# Side-chain substitutions in a nanobody against LptC

## The starting interface

The starting design was a 126-residue nanobody, modelled with its CDR2 and CDR3 loops lying across the strands of LptC, the periplasmic protein of the LPS export ABC transporter, from Bacteroidota.

Target sequence, possibly a single domain: MISRTIKLHKILAAMLLGCFFVLSCENDMAEVQNLSQKSIGAEEGKDIESYLSQEGKVKAKLTAPLMLRYQRDSPRVEFPKTLRVDFYNDSTKVESKLFAKYGRYMENENKVFLRDSVIVFNMTGDTLLSNELYWDQLKAKFYTDKNVIIRKPDQKVYGTGLEADQDFKNITIRKVHDSYLDIPDSSFIGE

Starting nanobody: QVQLQESGGGLVQAGGSLRLSCAASGGTSDLSYMAWFRQAPGKAREFAAGIYLYVGITDYEDSVKGRFTISRDNAKNTMYLQMNSLKPEDTAVYYCAAVPDFGSYWDTFPLDYAYWGKGTQVTVSS

Co-folded model of the target and the binder:
Amino acid sequence: MISRTIKLHKILAAMLLGCFFVLSCENDMAEVQNLSQKSIGAEEGKDIESYLSQEGKVKAKLTAPLMLRYQRDSPRVEFPKTLRVDFYNDSTKVESKLFAKYGRYMENENKVFLRDSVIVFNMTGDTLLSNELYWDQLKAKFYTDKNVIIRKPDQKVYGTGLEADQDFKNITIRKVHDSYLDIPDSSFIGE
Amino acid sequence: QVQLQESGGGLVQAGGSLRLSCAASGGTSDLSYMAWFRQAPGKAREFAAGIYLYVGITDYEDSVKGRFTISRDNAKNTMYLQMNSLKPEDTAVYYCAAVPDFGSYWDTFPLDYAYWGKGTQVTVSS
């Protein structure tokens, strides 16, 4: 039942341009660089597990099957093959979870951009759904200017523009759409 | 297009069990949520159970909690509804329904069930 993910922080010495090579890993640098011109400037990590701590307490755990770290021209970390985040309360219990098919962390911003089937849910089943979402790690908030659906056991709210605490205690929706007539520009979902 | 096919309906005595299946085909990697709805004679179609395909989170209508269990076999693109402790009021046509992947179909409202099966009859006798 419990899968204890062992820390698998691998720096792969390969970058793809058809053939992927890592430029930041000294052990592999001569072989990697000589095989491909302008190869992908990214380091790979597989089956990664990363923790966010604040004031000595763990606040979040991120896991992903693939992490790409780019160190040139716009240093960033990408999770192109899904990512999951567990958010912890002050008692170090999982309070909510996040799933997305793609995530990107710009190393200078302390914000994670998430897109494609973004799902955030708590342990009672309250669920936030969006095509994209920003996770501000310092403020412990989610926000988006895009469409959202909030599902609760007896309520579904459609909106555009959201800011929310990670525990769903405070949710602000800028424009609420209560019916089909409130949906801009379409009698039909795009086909 | 995604096509949904239900099976496993039938007649069962009260207190018995039945397992419904919904096989999905035709681009099933484009689905984010699947659900069972039911429609009793003379009543509106109602949500019974649902599952988020990427995260495995389940939703249940109160009247079926503890008795019904929804699950999915990702390798077979098949959703299941295990129905235990069946009651005569569970008699209904059960429909499988699916929501498109948010990333592919999300840019407009509403994000509703786009695909429906034809239904399978479940009858629970006293």

All structures here were computed, and every verdict on binding is a prediction from a modelled interface, not a measurement. Numbering is sequential along each chain and follows no antibody scheme.

In CDR2, Tyr54, Val55 and Ile57 covered the target's Phe99 and Phe121, while Tyr52 and Asp59 engaged its Arg151. In CDR3, Asp101 paired with the target's Lys101, and Phe102 and Trp106 lay along a surface formed by its Ile119, Leu129, Val148 and Ile149. This nanobody served as the working design, the parent of each variant, until another outscored it.

## CDR2 and its neighbours in CDR3

Design 1 combined p.Tyr52Arg, p.Asp59Tyr and p.Leu111Val, which together were predicted to be tolerated. Arg52 still rested on the target's Leu129 but brought a like charge near its Arg151, where Tyr52 had made a hydrogen bond. Tyr59 traded the Arg151 salt bridge for packing, and Val111 lost the target's Ile149. The nanobody adopted a different pose, which may have offset these losses. With no gain, the working design was unchanged.

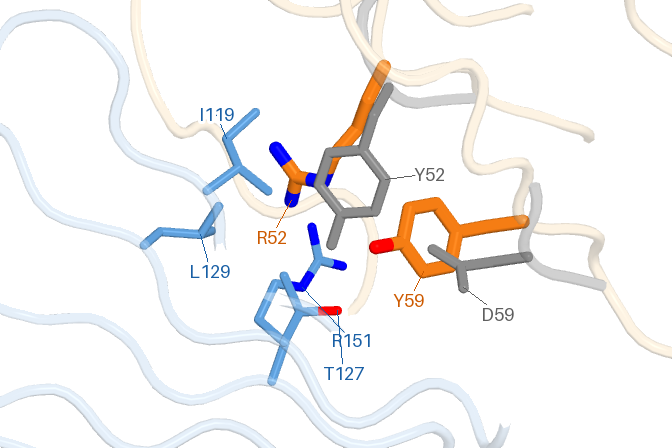
Substitutions p.Tyr52Arg and p.Asp59Tyr near target Leu129 and Arg151, with old side chains gray, new ones orange and target residues blue. In every panel, a dashed line is a polar contact in that particular model; only those that persist from model to model count as bonds in the text.

Design 2 carried p.Tyr54Gly, p.Asp59Pro and p.Leu111Ile, and scored far below the working design. No reliable pose emerged. Glycine removed the ring that had lain against the target's Phe99, Lys101 and Ser117, and proline removed the charge paired with its Arg151. Either could have mattered, as could reshaping the side chain that had touched Ile149.

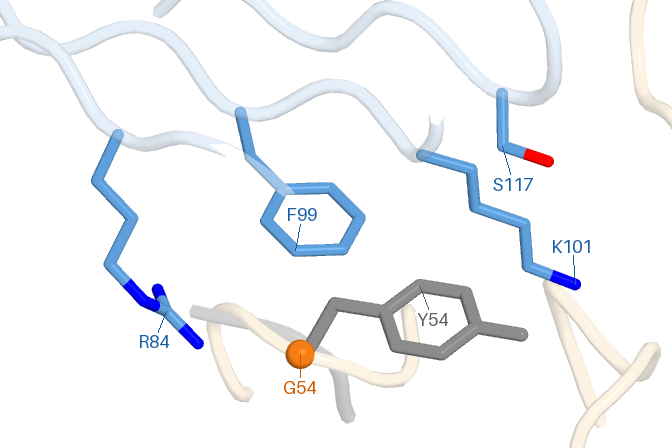
Substitution p.Tyr54Gly with target Arg84, Phe99, Lys101 and Ser117.

For design 3, with p.Tyr52Pro, p.Trp106Ile and p.Asp107Leu, the predicted effect was strongly negative. The model could not place this variant with confidence. The new side chains could not form the hydrogen bonds from Tyr52 to the target's Arg151 or from Asp107 to its Asn131, and isoleucine offered much less surface than tryptophan. Their separate costs remained unknown.

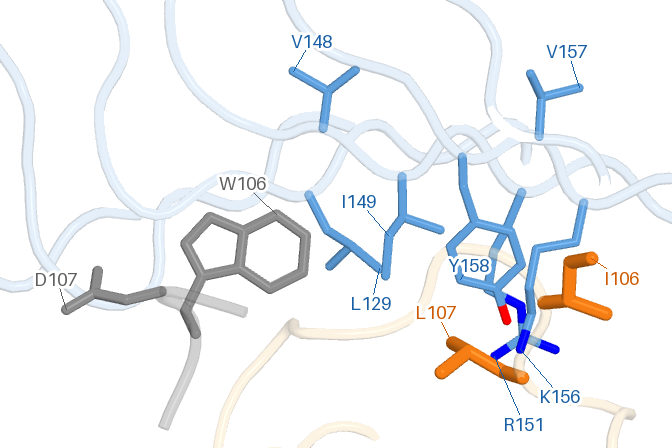
Substitutions p.Trp106Ile and p.Asp107Leu, laid onto the earlier pose near target Leu129, Ile149 and Arg151.

Design 4 contained only p.Tyr54Arg, which was predicted to diminish binding. Its pose was also uncertain. Tyr54 had hydrogen-bonded to the target's Lys101 and, through a backbone interaction, to Arg84, so a positive charge between these basic residues was plausibly repelled. The starting nanobody remained the working design.

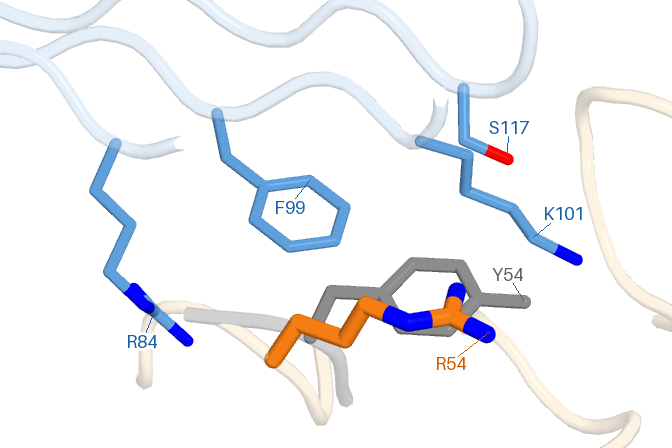
Substitution p.Tyr54Arg beside target Arg84, Phe99 and Lys101.

## The distal half of CDR3

Design 5 paired p.Asp107Ala with p.Asp112Thr and scored level with the working design. Ala107 gave up the hydrogen bond to the target's Asn131, and Thr112 lost a glancing contact with its Ile189. As the pose shifted, the nanobody's Asp101 lost its salt bridge and Tyr52 its hydrogen bond, but Asp30 and Ser32 in CDR1 gained hydrogen bonds to the target's Lys101. These changes appeared to cancel, and the pair was not retained.

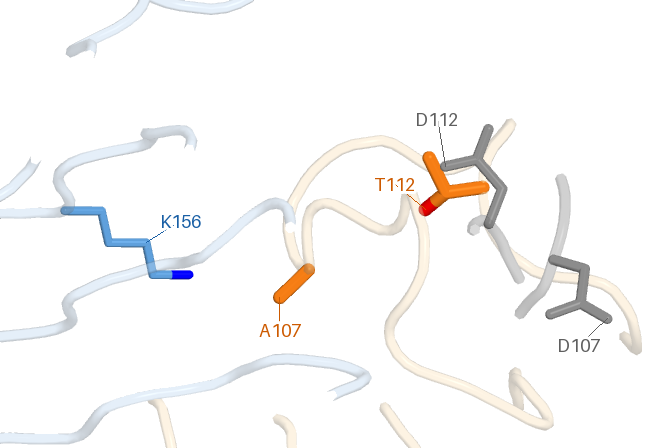
Substitutions p.Asp107Ala and p.Asp112Thr near target Lys156, with the old binder laid onto the new pose.

Design 6 introduced p.Leu111Glu, which was predicted to boost binding. Leu111 had rested on the target's Ile149, whereas Glu111 found no lasting partner, so the benefit was probably indirect. In a shifted pose, the nanobody's Asp30 and Pro100 made backbone hydrogen bonds with the target's Lys101, and its Asp107 formed a salt bridge with Lys156. Trp106 of the nanobody slipped out of steady contact. This became the working design.

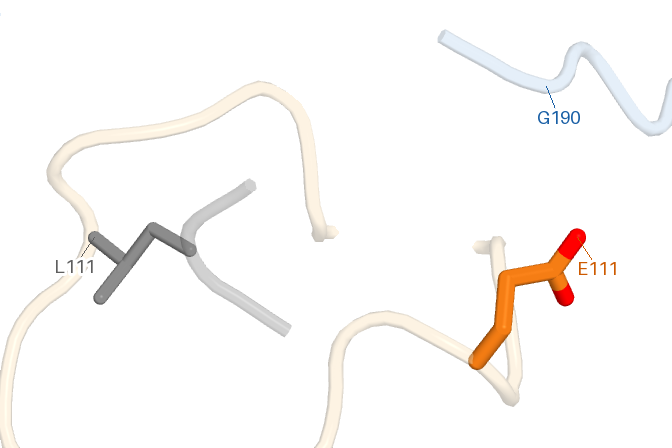
Substitution p.Leu111Glu near target Gly190, with the old binder laid onto the new pose.

In design 7, p.Tyr33Leu, p.Tyr105Arg and p.Trp106Phe were jointly predicted to be advantageous. The pose moved again, and Phe106 settled against the target's Leu129, Ser130, Asn147, Val148 and Ile149. Tyr105 had occupied Asn147 and Ile149, whereas Arg105 lay against the target's Ile183, perhaps leaving room for the phenyl ring. Neither residue at position 33 made steady contact. The nanobody's Phe102 gained a backbone hydrogen bond to Asn131, although the Lys156 salt bridge from Asp107 was lost. All three substitutions were carried forward, their individual shares unresolved.

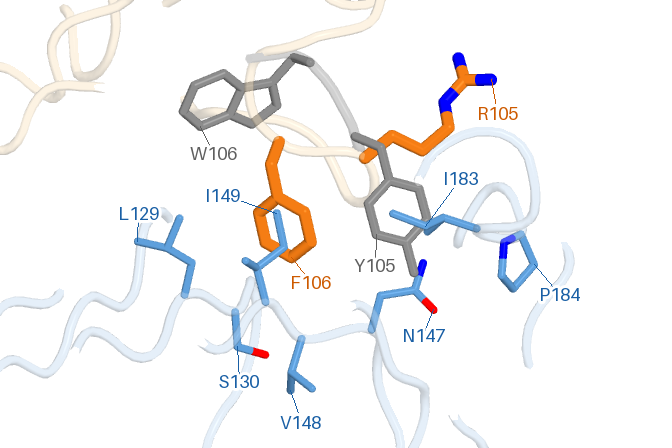
Substitutions p.Trp106Phe and p.Tyr105Arg with target Leu129, Asn147, Ile149 and Ile183.

## The surface around Arg84 and Lys101

Design 8, with p.Tyr54Asn and p.Asp59Leu, scored above the working design. Asn54 kept the backbone hydrogen bond to the target's Arg84 and the contact with Phe99 but no longer leaned on Lys101, which gained a hydrogen bond from the nanobody's Ser32. The smaller side chain may have opened access to that lysine. Leu59 still lay against the target's Arg151, without the salt bridges Asp59 had made to Arg151 and Lys156. Exposed ion pairs often contribute little, because water competes for both partners. Both substitutions entered the working design.

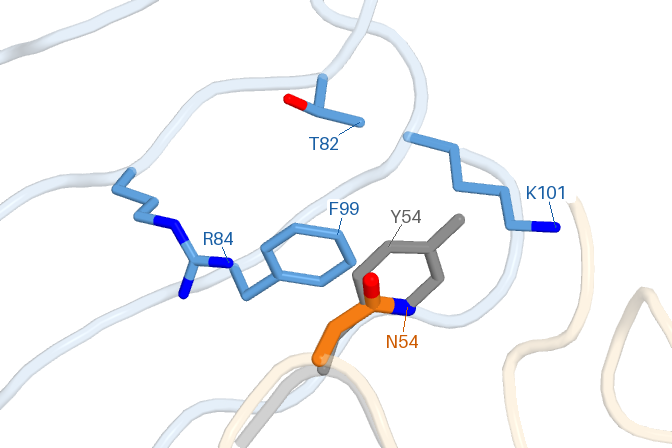
Substitution p.Tyr54Asn with target Thr82, Arg84, Phe99 and Lys101.

Design 9 added p.Asp30Ser, p.Leu31Ile and p.Asn54Glu, and was predicted to diminish binding sharply. Glu54 kept the contacts of Asn54 and even added a salt bridge to the target's Arg84. Ser30, however, lost the backbone hydrogen bond to Lys101, which Ile31 merely brushed. Either the weaker CDR1 contact or the charge at position 54 could have been responsible, and the set was dropped.

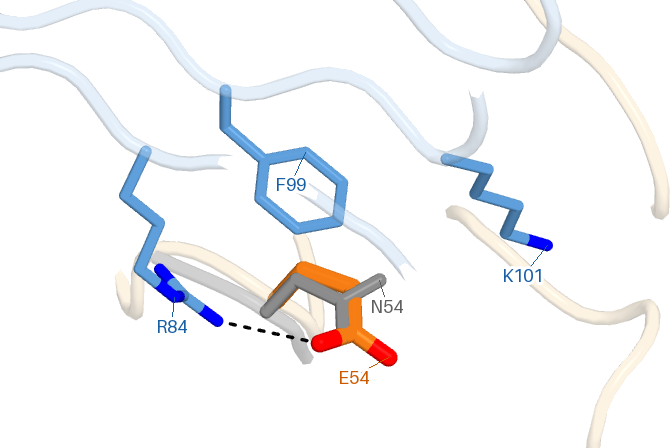
Substitution p.Asn54Glu with target Arg84, Phe99 and Lys101.

## The middle of CDR3

The substitutions in design 10 were p.Ser32Leu, p.Gly103Tyr and p.Arg105Lys, and their predicted effect was strongly negative. No dependable pose was found. Leucine lacked the hydroxyl through which Ser32 had bonded to the target's Lys101 and Ser117, and tyrosine may have crowded the loop where Gly103 passed the target's Asn131. Arg105 had by then only grazed the target's Ile149 and Tyr158.

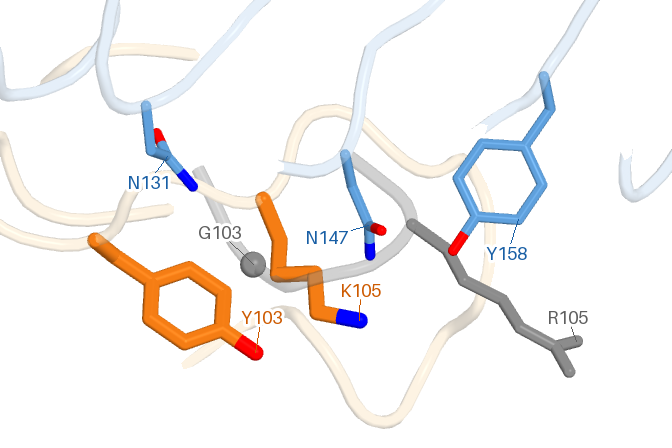
Substitutions p.Arg105Lys and p.Gly103Tyr, laid onto the earlier pose near target Asn131, Asn147 and Tyr158.

Design 11 brought together p.Pro100Glu, p.Arg105Phe and p.Phe106Leu, and scored far below the working design. Glu100 preserved the backbone hydrogen bond to the target's Lys101, and Phe105 stayed as peripheral as arginine. Leu106 kept the target's Val148 and Ile149 but lost Leu129, Ser130 and Asn147. Reduced coverage was a likely cause, though removing proline may also have loosened the loop.

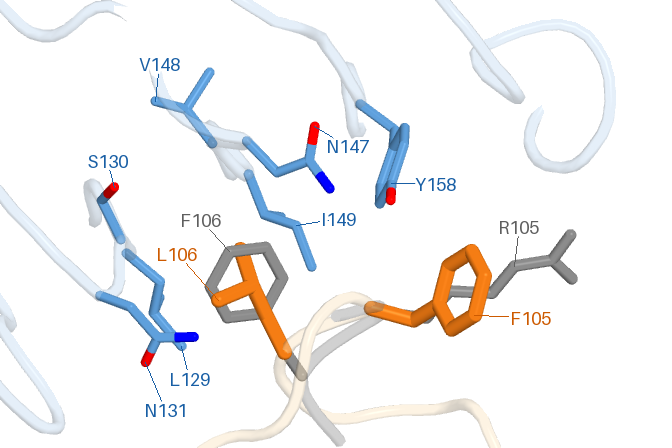
Substitutions p.Phe106Leu and p.Arg105Phe with target Leu129, Val148, Ile149 and Tyr158.

Design 12 made the single substitution p.Asp107Asn, predicted to be severely damaging. In the working design, Asp107 had formed a salt bridge with the target's Arg151, which the neutral amide only skimmed. The pose shifted, separating the nanobody's Asp101 from the target's Lys101 and its Phe106 from Leu129. Alanine had been tolerated here in design 5, when Asp107 had a different partner, so the charge seemed to matter specifically in this later arrangement.

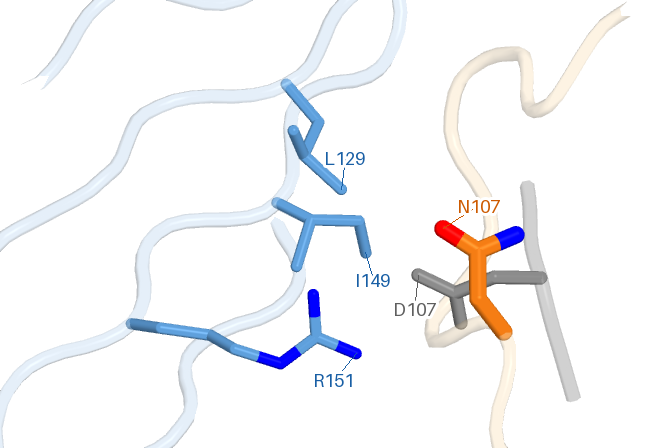
Substitution p.Asp107Asn with target Leu129, Ile149 and Arg151.

Design 13 comprised p.Ile57Phe, p.Phe102Ser and p.Ser104Ile, with a large negative predicted effect. Its placement on LptC was unresolved. Serine could hardly replace the ring of Phe102 against the target's Ser117, Ile119 and Leu129. Extra bulk at position 57, beside the target's Phe121, or at 104, near its Asn147, may have contributed. None of designs 10 to 13 was retained.

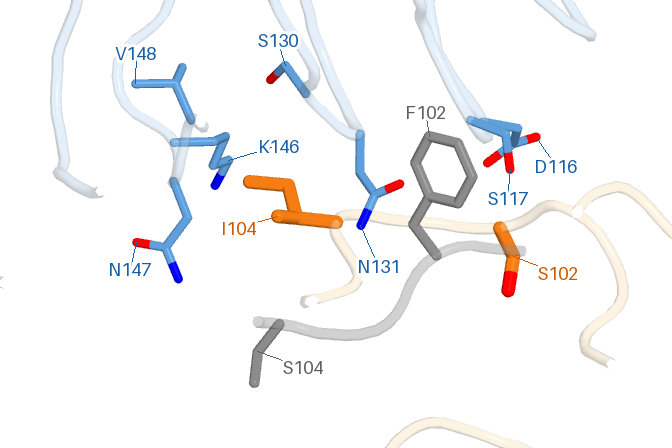
Substitutions p.Ser104Ile and p.Phe102Ser, laid onto the earlier pose near target Ser117, Asn131 and Asn147.

## The contacts with Phe99 and Ile149

With p.Asn54Asp alone, design 14 was predicted to diminish binding greatly. Asp54 kept the same backbone hydrogen bond to the target's Arg84 and the same packing on Phe99, so the contacts did not explain the drop. One possibility was the cost of stripping water from a carboxylate beside an aromatic ring, which would also fit design 9. Asn54 stayed.

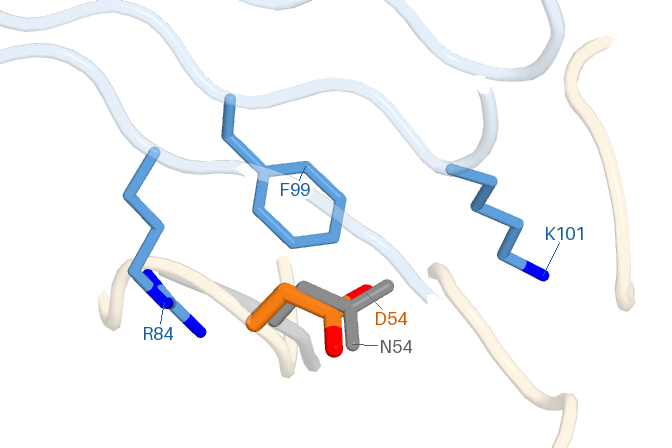
Substitution p.Asn54Asp with target Arg84, Phe99 and Lys101.

Design 15, carrying p.Phe106Trp, scored far below the working design. The indole left the patch that phenylalanine had covered, from the target's Leu129 to Ile149, and lay against Lys156, Tyr158 and Tyr180 instead. Tryptophan had occupied that patch in the starting pose but apparently fitted it poorly in this background, and it was not adopted.

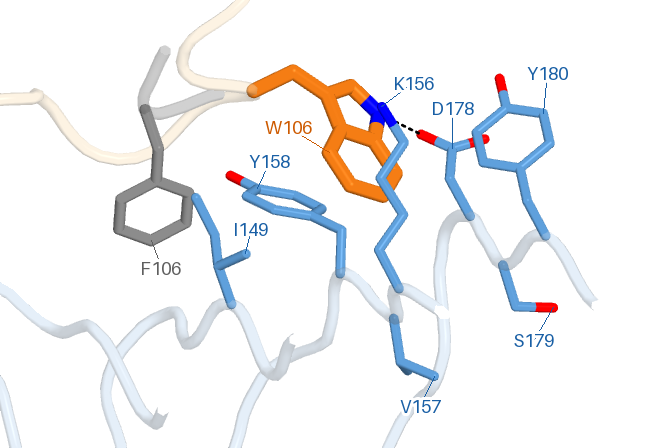
Substitution p.Phe106Trp near target Lys156, Tyr158 and Tyr180, with the old binder laid onto the new pose.

In design 16, p.Phe106Val was predicted to be highly damaging. Valine made only marginal contact with the target's Ile149, and the nanobody's Tyr52 and Phe102 lost hydrogen bonds to Arg151 and Asn131, respectively. New contacts from its Ser104 and Asp107 did not compensate. The short side chain probably left the patch underfilled, and Phe106 was kept.

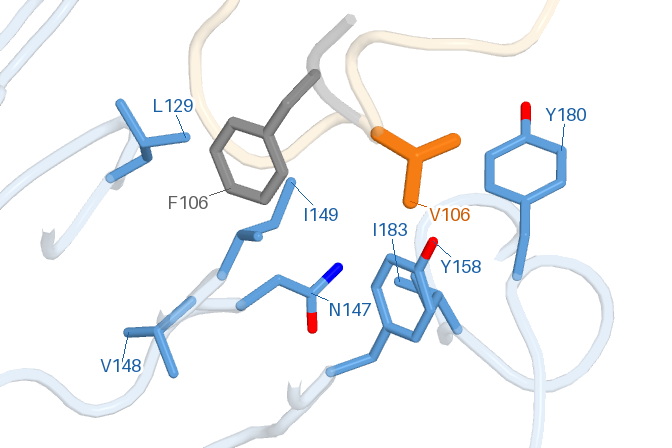
Substitution p.Phe106Val with target Leu129, Asn147, Val148 and Ile149.

## The assembled interface

Design 8 was the best overall, scoring far above the start with a confidently predicted interface. It carried p.Tyr33Leu, p.Tyr54Asn, p.Asp59Leu, p.Tyr105Arg, p.Trp106Phe and p.Leu111Glu.

Final nanobody: QVQLQESGGGLVQAGGSLRLSCAASGGTSDLSLMAWFRQAPGKAREFAAGIYLNVGITLYEDSVKGRFTISRDNAKNTMYLQMNSLKPEDTAVYYCAAVPDFGSRFDTFPEDYAYWGKGTQVTVSS

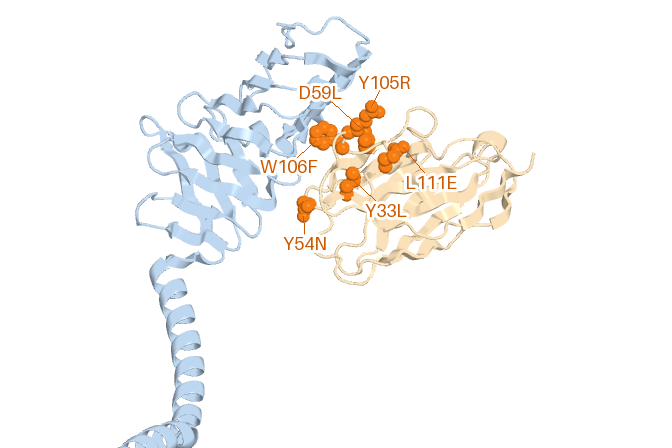
The final complex, with the target pale blue, the binder pale orange and side chains that differ from the start as orange spheres.

## What LptC wants from a binder

The predictions favored a nonpolar core. The nanobody's Phe102 covered the target's Ile119 and Leu129, its Phe106 spanned Leu129 and the stretch from Asn147 to Ile149, and its Val55 and Ile57 lay on Phe121. Position 106 was best served by phenylalanine, with both larger and smaller replacements disfavored.

Around this core, the predictions favored polar partners for the target's basic residues. Asp107 and Tyr52 engaged Arg151, while Asp101, Ser32 and backbone interactions from Asp30 and Pro100 held Lys101. Position 54 did best with neutral asparagine, position 59 needed no charge, and glutamate at 111 was preferred to leucine despite making no steady contact.

The changes to avoid, by these predictions, were a charge of either sign at 54, any tested replacement of Phe106, and neutralizing Asp107 once it was paired with Arg151. Loss of the Phe102 ring or the Ser32 hydroxyl also looked risky, although each was tested only alongside other substitutions.